# Fitting an antibody to the strands and loop of a DUF7489 protein

A leucine at the end of a strand, met by both antibody chains, marks this site on a DUF7489 domain-containing protein from Actinomycetes. A short loop follows it, and basic residues line the neighboring strands.

Target: MPLEDAWSGTVVKKSRGLLDGSNLYRRVVVRTDQDQTGKLKVDRDLWDELQLGDRLVKQAGEPPRKA

Starting antibody Fv: VH: QVQLVQSGAEVKKPGASVKVSCKASGYTFTSSIMNWVRQAPRQGLEWMGMIIPGSGVTRYAQKFKDRVTMTRDTSTSTVYMELSSLRSEDTAVYYCARVIYENKEIRMDYWGQGTLVTVSS VL: DIVMTQTPLSLSVTPGQPASISCRSSESLVDEYGKNQLYWYLHKPGQPPQLLIYLASKRFSGVPDRFSGSGSGTDFTLKISRVEAEDVGVYYCMQLDVLPLTFGGGTKVEIK

Modelled complex:
């Protein structure tokens, strides 16, 4: 399910997906504090840093960041 | 009209390698992803890996990663899949299949005709 | 890896009667844009697999409207409203959400 524009949550999975012919996606699955589960693309540096159980914060109009 | 035309059937002995080609036409070769999928006799479909022809980037299923190499030649719009150290269980029909992203939608829509590879002693 | 489970393993259908095939995935196939990354293929003997349904419910070009797909998340269905002789073959679901790409085990459809 698509996530709202702002949330805080916990990383529950990391995965890779297909891209539109350019590069493979780096994805995480988060469970938000409102108990929503959703997938999102993250850039390489954040994806490499994140581990299962880490906290992510997303503010409206901003990329997600590690809390 | 999108076409994917594969090389002909091959008979190999255990331990040999096979290289199957897939020539694409009817679309922009470098704007898609080419996948390889095989089917052994009386078995289902099994994804082997993919190549992005524009960049040469590959990803392989874990089962094949030590034995498979996928390459492309952009001048001939052709991808290649080479499988080494063949075993009898590698006997299968091998397909190329393109993945395209159009109008914000992704699909694996067109497949080559298939290449039978038979591995026997 | 996402496991795709199809039922039934086979169907024997009287011509003109409906058929229904189930596909269940071990994880949600809903992507970050809300789209279900689930695809249906028909594999006829002597031919390559052909795409029928993409994104769970959309018919590919040239596919008759007797084919329809439905479902969301982990539970998906392919329906054939009136089975014809040309529909004989093995049907596969496939997910495109996460590498490796994975297929269901197949459902053989025959005319009785």
């Amino acid at each position: 399910m698509p996530l709202e524009d702002a949330w805080s949550g916990t990383v529950v999975k990391k995965s890779r997906g297909l891209l539109d012919g350019s590069n493979l996606y780096r994805r995480v699955v988060v469970r938000t504090d409102q108990d929503q589960t959703g997938k999102l693309k993250v850039d390489r540096d954040l994806w490499d840093e994140l581990q299962l159980g880490d906290r992510l914060v997303k503010q409206a109009g901003e990329p997600p960041r590690k809390a | 009209q999108v076409q994917l035309v594969q090389s002909g059937a091959e008979v190999k002995k255990p331990g040999a390698s096979v290289k199957v080609s897939c020539k694409a036409s009817g679309y922009t070769f470098t704007s898609s992803i080419m996948n390889w999928v095989r089917q052994a006799p009386r078995q289902g479909l099994e994804w082997m890996g993919m190549i992005i022809p524009g960049s040469g980037v590959t990803r392989y299923a874990q089962k094949f990663k030590d034995r498979v190499t996928m390459t492309r030649d952009t001048s001939t719009s052709t991808v290649y899949m080479e499988l080494s150290s063949l075993r009898s269980e590698d006997t299968a029909v091998y397909y190329c299949a393109r993945v395209i992203y159009e109008n914000k939608e992704i699909r694996m829509d067109y497949w080559g005709q298939g290449t039978l590879v038979t591995v026997s002693s | 890896d996402i496991v795709m489970t199809q039922t039934p393993l086979s169907l024997s259908v009287t011509p003109g009667q409906p058929a229904s095939i189930s596909c269940r995935s071990s994880e949600s196939l809903v992507d970050e844009y809300g789209k279900n990354q689930l695809y249906w293929y028909l594999h006829k003997p002597g031919q390559p697999p052909q795409l029928l349904i993409y994104l769970a419910s959309k018919r590919f070009s040239g596919v008759p409207d007797r084919f329809s797909g439905s479902g969301s998340g982990t539970d998906f269905t392919l329906k054939i409203s009136r089975v014809e002789a040309e529909d004989v073959g093995v049907y596969y679901c496939m997910q495109l959400d996460v590498l490796p790409l994975t297929f269901g085990g197949g459902t053989k459809v025959e005319i009785k």

Every structure and binding outcome here is computed, not measured. Numbering is sequential along each chain. Binder residues are labeled heavy or light, and all others belong to the target.

Initially, the heavy chain covers the stretch from Leu18 to Leu24, while the light chain shares both leucines and forms salt bridges with Lys13, Arg27 and Lys39.

## Light CDR1 and the heavy loops around Gly21

The first mutant combines light D31W and G34L, where the aspartate grazes Arg27 and Lys39 and the glycine grazes Pro2. Against the starting design, the pair is predicted to make a poorer binder. No reliable pose emerges, so the cause stays open.

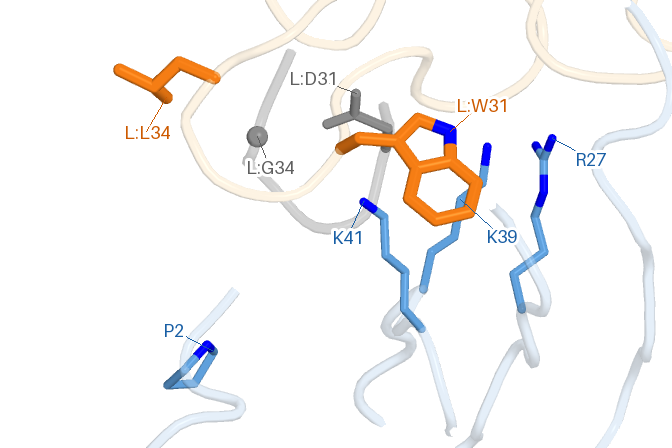
Light D31W and G34L near Pro2, Arg27 and Lys39, with old side chains gray, new ones orange and target residues blue. Dashes in these pictures mark polar contacts in a single prediction; the text goes by what most predictions agree on, which may be fewer bonds.

Heavy Y101G and I106L replace a tyrosine resting on Asp20 and an isoleucine against Leu18. This mutant is modelled as a better binder and becomes the running best. Heavy Gly101 forms a backbone hydrogen bond with Gly21, and heavy Leu106 reaches both Leu18 and Asp20. Heavy Thr30, Ser32 and Lys104 gain hydrogen bonds to the loop, although light Leu96 and Leu101 leave Leu18. Removing the ring may let the backbones approach, but neither substitution is tested alone.

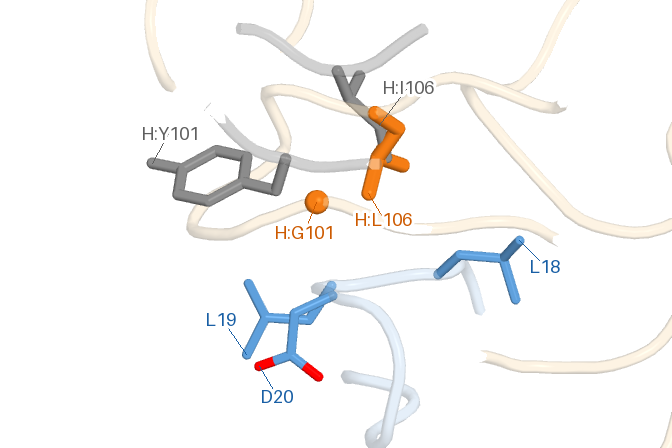
Heavy Y101G and I106L beside Leu18, Leu19 and Asp20.

Heavy I33N and G101S alter two residues whose backbones bond to Gly21. The predicted interface is less stable. Heavy Asn33 adds a bond to Gly21, but heavy Ser101 trades its own for contact with Asp20, and heavy Thr30 and Ser32 lose their loop bonds. Even a small side chain at heavy 101 may obstruct the approach.

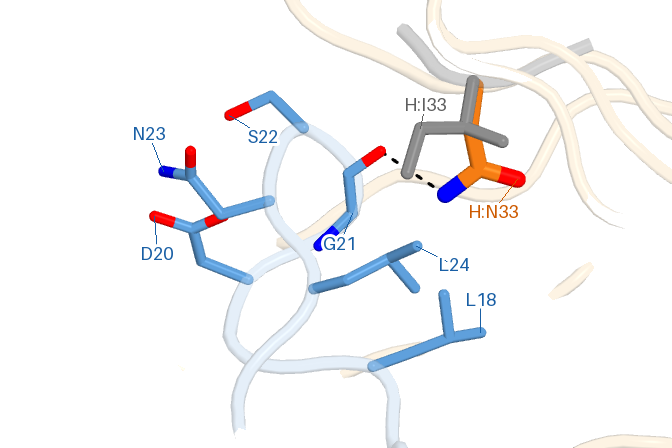
Heavy I33N beside Leu18, Gly21 and Ser22.

## The surfaces facing Leu18, Leu24 and Tyr25

Heavy M50Y replaces a methionine against Leu24, and light L29Q a leucine brushing Lys39. The prediction flags a large affinity loss. With no dependable pose, crowding by the tyrosine is only a guess.

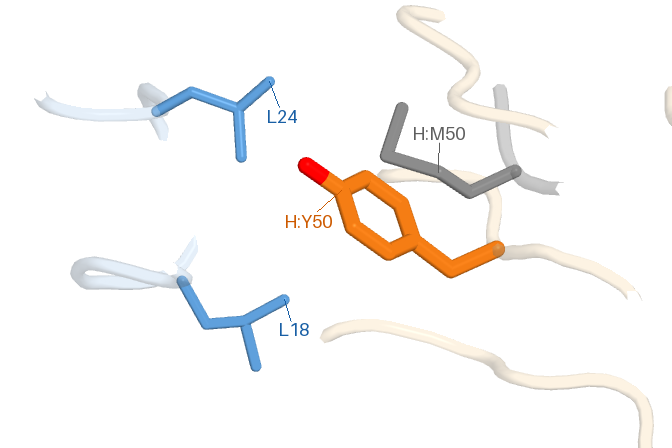
Heavy M50Y near Leu18 and Leu24.

Light E32D shortens a glutamate that hydrogen-bonds to Tyr25 and pairs with Arg27, while light Y33F alters a tyrosine skimming Leu19. The mutant is expected to bind far worse. Its placement is uncertain, but aspartate may be too short to reach both partners.

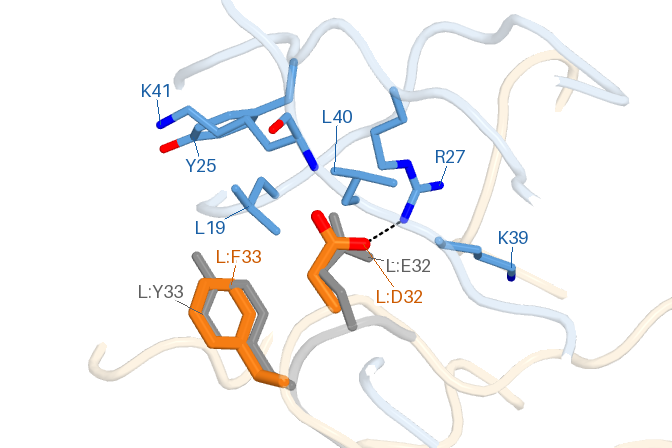
Light E32D and Y33F near Leu19, Tyr25 and Arg27.

Heavy I52W enlarges a residue lying against Ser22 and Leu24. It comes with light L99I, at a leucine that touches Arg16 and Leu18 and bonds to the Arg16 backbone. Against the running best, these are predicted to make a much poorer binder. No pose is trustworthy enough to separate added bulk from altered branching.

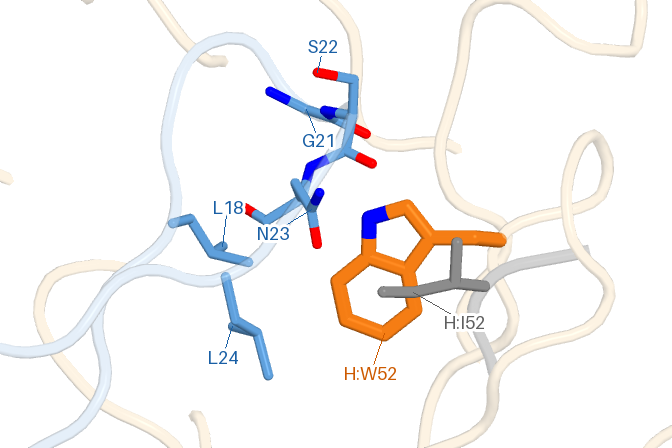
Heavy I52W near Ser22, Asn23 and Leu24.

Heavy I33M and L106Y replace the isoleucine on Gly21 and the leucine on Leu18 and Asp20. The modelled result is a far worse binder. Both new side chains meet Leu19, and heavy Met33 also reaches Leu18, but the bonds from heavy 32 and 33 to Gly21 disappear. The longer side chains plausibly displace the loop.

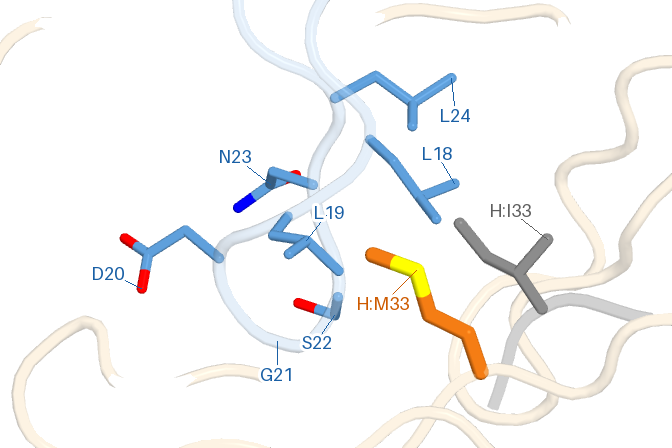
Heavy I33M beside Leu18, Leu19 and Gly21.

Heavy S32A, heavy I52V and light L99M change residues contacting Gly21, Ser22 and Leu24, and Arg16 and Leu18, respectively. The computed interface is much less stable, with no settled pose. Both replacements of heavy Ile52 accompany losses, which may indicate a snug fit, though light 99 changes each time too.

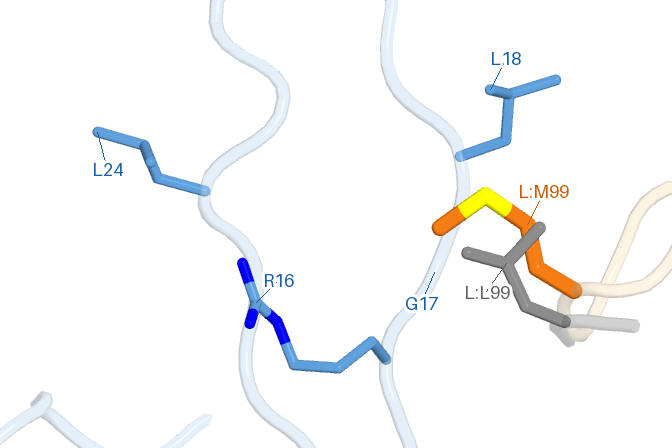
Light L99M near Arg16, Leu18 and Leu24.

## The heavy chain along the Leu19 to Asn23 loop

Heavy I100R puts a charge at a position without steady target contact, and heavy L106F puts a ring where leucine meets Leu18 and Asp20. The prediction flags a large drop in affinity. No clear pose results, but the loss echoes the tyrosine mutant and suggests limited room at heavy 106.

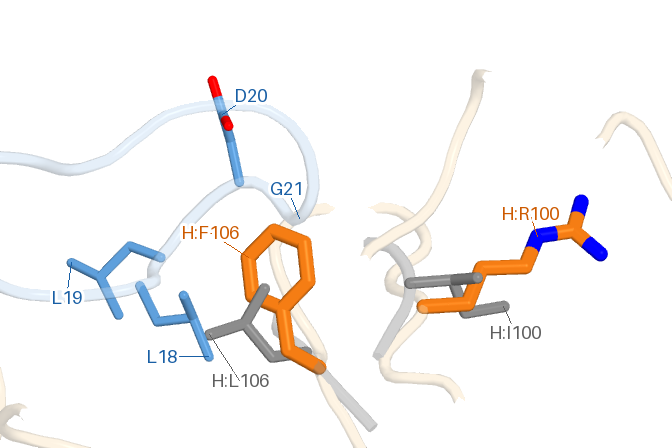
Heavy L106F and I100R near Leu18, Asp20 and Gly21.

Heavy I33V and G101Y change two backbone partners of Gly21, while heavy V57E replaces a valine grazing Leu24. This mutant is expected to bind worse. Heavy Glu57 gains a salt bridge with Arg16 and heavy Val33 reaches Leu18, but heavy Tyr101 returns to Asp20 and several backbone bonds to the loop vanish. The new charge pair apparently cannot compensate.

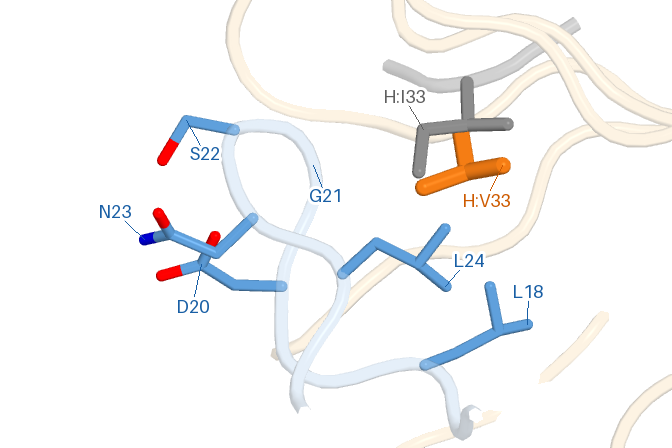
Heavy I33V beside Leu18 and Gly21.

Heavy S31K, I33N and L106K replace a serine skimming Gly21 and Ser22, the isoleucine on Gly21, and the leucine on Leu18 and Asp20. Together they are predicted to make a poorer binder. Heavy Lys31 stays peripheral, while heavy Asn33 and Lys106 add bonds to the target backbone. Lost packing on Asp20 and Leu24, along with lost loop bonds, may outweigh these gains.

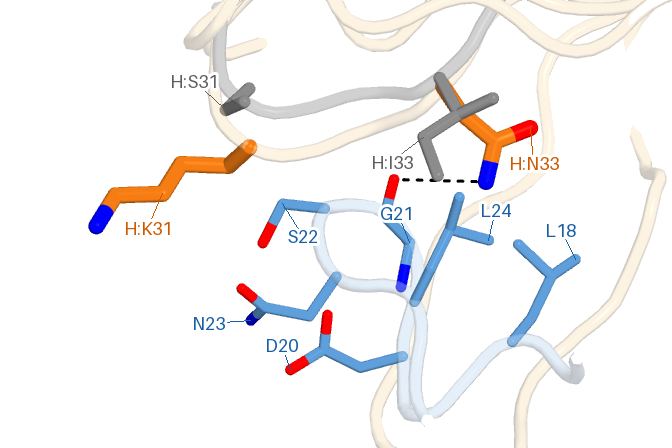
Heavy I33N and S31K near Gly21 and Ser22.

Heavy S32T and G101Y both alter residues bonded to the Gly21 backbone. The mutant is modelled as a worse binder than the running best. Both bonds go, as does the one from heavy Lys104 to Leu19. Heavy Tyr101 again rests on Asp20, perhaps holding the loop away.

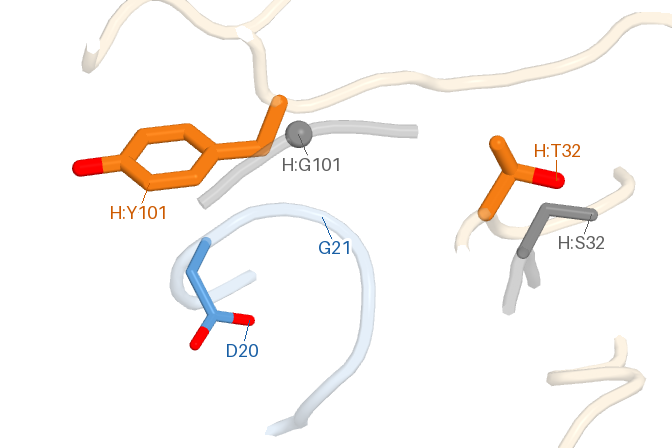
Heavy G101Y and S32T beside Asp20 and Gly21.

Heavy I33T changes the isoleucine on Gly21, and heavy G54K a glycine with no steady contact. The predicted interface is more stable, and both substitutions carry forward. Heavy Thr33 keeps the Gly21 bond and adds Leu18, while heavy Lys54 only brushes Ser22. Heavy Met50 reaches Leu18 and light Glu32 settles against Arg27 and Leu40, though heavy Ser32 loses its Gly21 bond. Compact threonine may suit the loop, but its share of the gain is unknown.

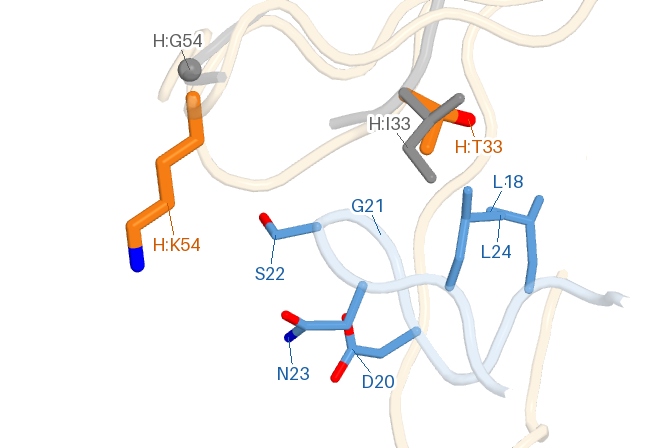
Heavy I33T and G54K near Leu18, Gly21 and Ser22.

Heavy T30D, S32D and E102D replace a threonine bonded to Ser22 and two residues that merely skirt the loop. The prediction flags a large affinity loss. Heavy Asp30 loses contact, the other aspartates gain nothing, and heavy Lys104 loses a bond to Leu18. Added negative charge near a loop carrying Asp20 is a possible cause.

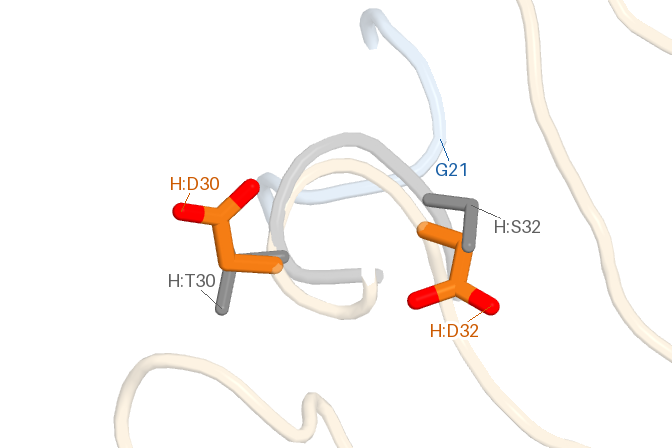
Heavy S32D and T30D near Gly21.

## The basic strands and both CDR3 loops

Light S28W changes a serine whose backbone bonds to Lys39, and light E32Y the glutamate nestled among Tyr25, Arg27, Lys39 and Leu40. The mutant is expected to bind far worse. Light Trp28 keeps the backbone bond, but light Tyr32 moves to Lys41, and even heavy Gly101 loses Gly21. Giving up the Arg27 salt bridge and Tyr25 bond likely contributes.

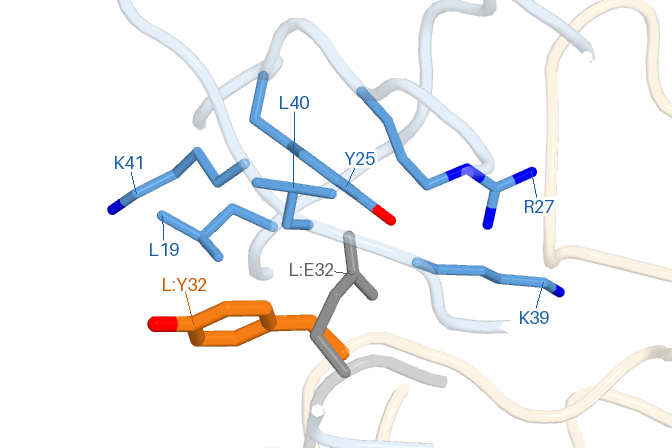
Light E32Y among Tyr25, Arg27, Lys39 and Lys41.

Heavy G101H and L106W put rings in place of the glycine bonded to Gly21 and the leucine on Leu18 and Asp20. They are predicted to make a much poorer binder. No credible pose emerges, though crowding would fit the earlier results at both positions.

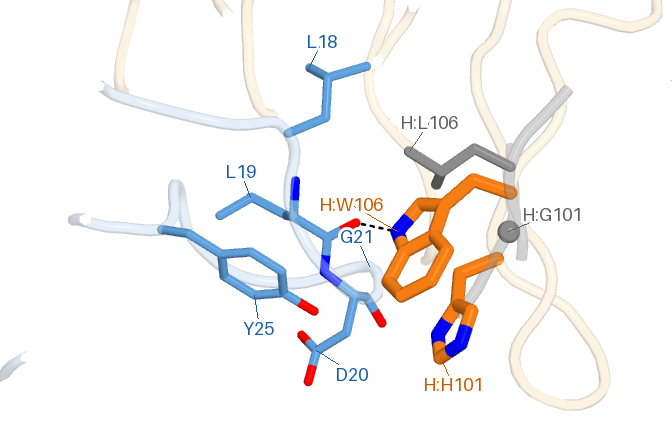
Heavy L106W and G101H near Leu18, Asp20 and Gly21.

Heavy V57Y replaces the valine grazing Leu24, light V98D a valine skimming Ser15, Arg16 and Arg27, and light L99W the leucine bonded to Arg16. This mutant is modelled as a better binder, and all three substitutions are kept. Heavy Tyr57 lies against Leu24, light Asp98 forms a salt bridge with Lys13, and light Trp99 hydrogen-bonds to the Arg16 backbone. Covering a hydrophobic residue and pairing a charge plausibly both help, though no substitution is isolated.

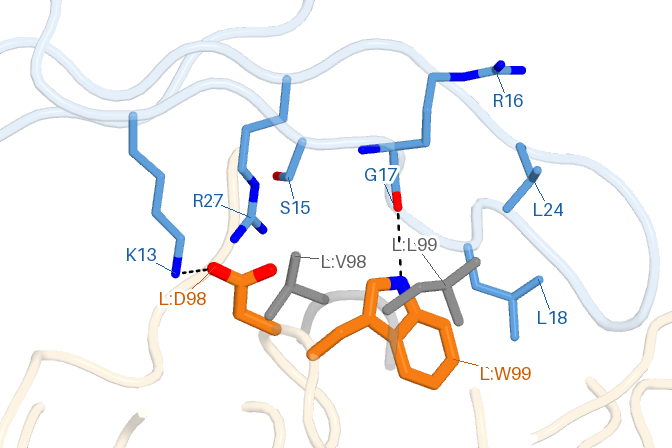
Light L99W and V98D near Lys13, Arg16 and Leu18.

## The whole interface

The best design carries heavy I33T, G54K, V57Y, Y101G and I106L with light V98D and L99W. It is predicted to bind far better than the start, through a confidently modelled interface.

Final design: VH: QVQLVQSGAEVKKPGASVKVSCKASGYTFTSSTMNWVRQAPRQGLEWMGMIIPKSGYTRYAQKFKDRVTMTRDTSTSTVYMELSSLRSEDTAVYYCARVIGENKELRMDYWGQGTLVTVSS VL: DIVMTQTPLSLSVTPGQPASISCRSSESLVDEYGKNQLYWYLHKPGQPPQLLIYLASKRFSGVPDRFSGSGSGTDFTLKISRVEAEDVGVYYCMQLDDWPLTFGGGTKVEIK

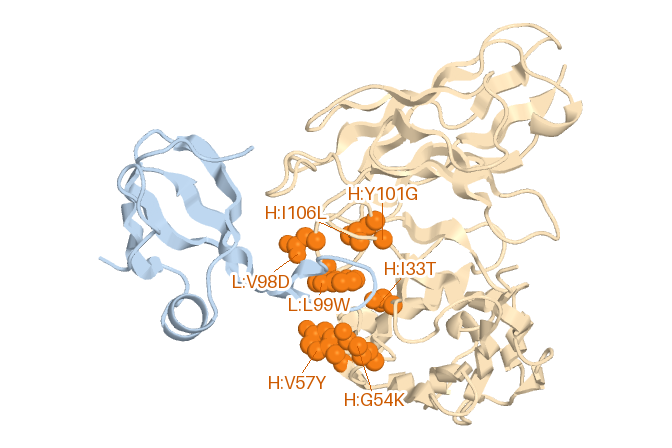
The final complex, with the target pale blue, the binder pale orange and side chains that differ from the start as orange spheres.

The predictions favor close backbone contact with the target loop: glycine at heavy 101 and compact threonine at heavy 33 against Gly21, with heavy Lys104 bonded to Leu18 and Leu19. Around these, they favor aliphatic packing from heavy Val99 and Leu106 on Leu18, and heavy Ile52 with aromatic heavy Tyr57 over Leu24.

On the basic strands, they favor acidic side chains: light Glu32 for Tyr25 and Arg27, light Asp97 for Arg27 and Lys39, and light Asp98 for Lys13. Light Trp99 holds the Arg16 backbone.

They disfavor side chains at heavy 101, rings or lysine at heavy 106, added acids in heavy CDR1, and shorter or aromatic replacements for light Glu32. Because every mutant combines substitutions, these preferences are inferences, best supported where they recur, at heavy 101 and 106.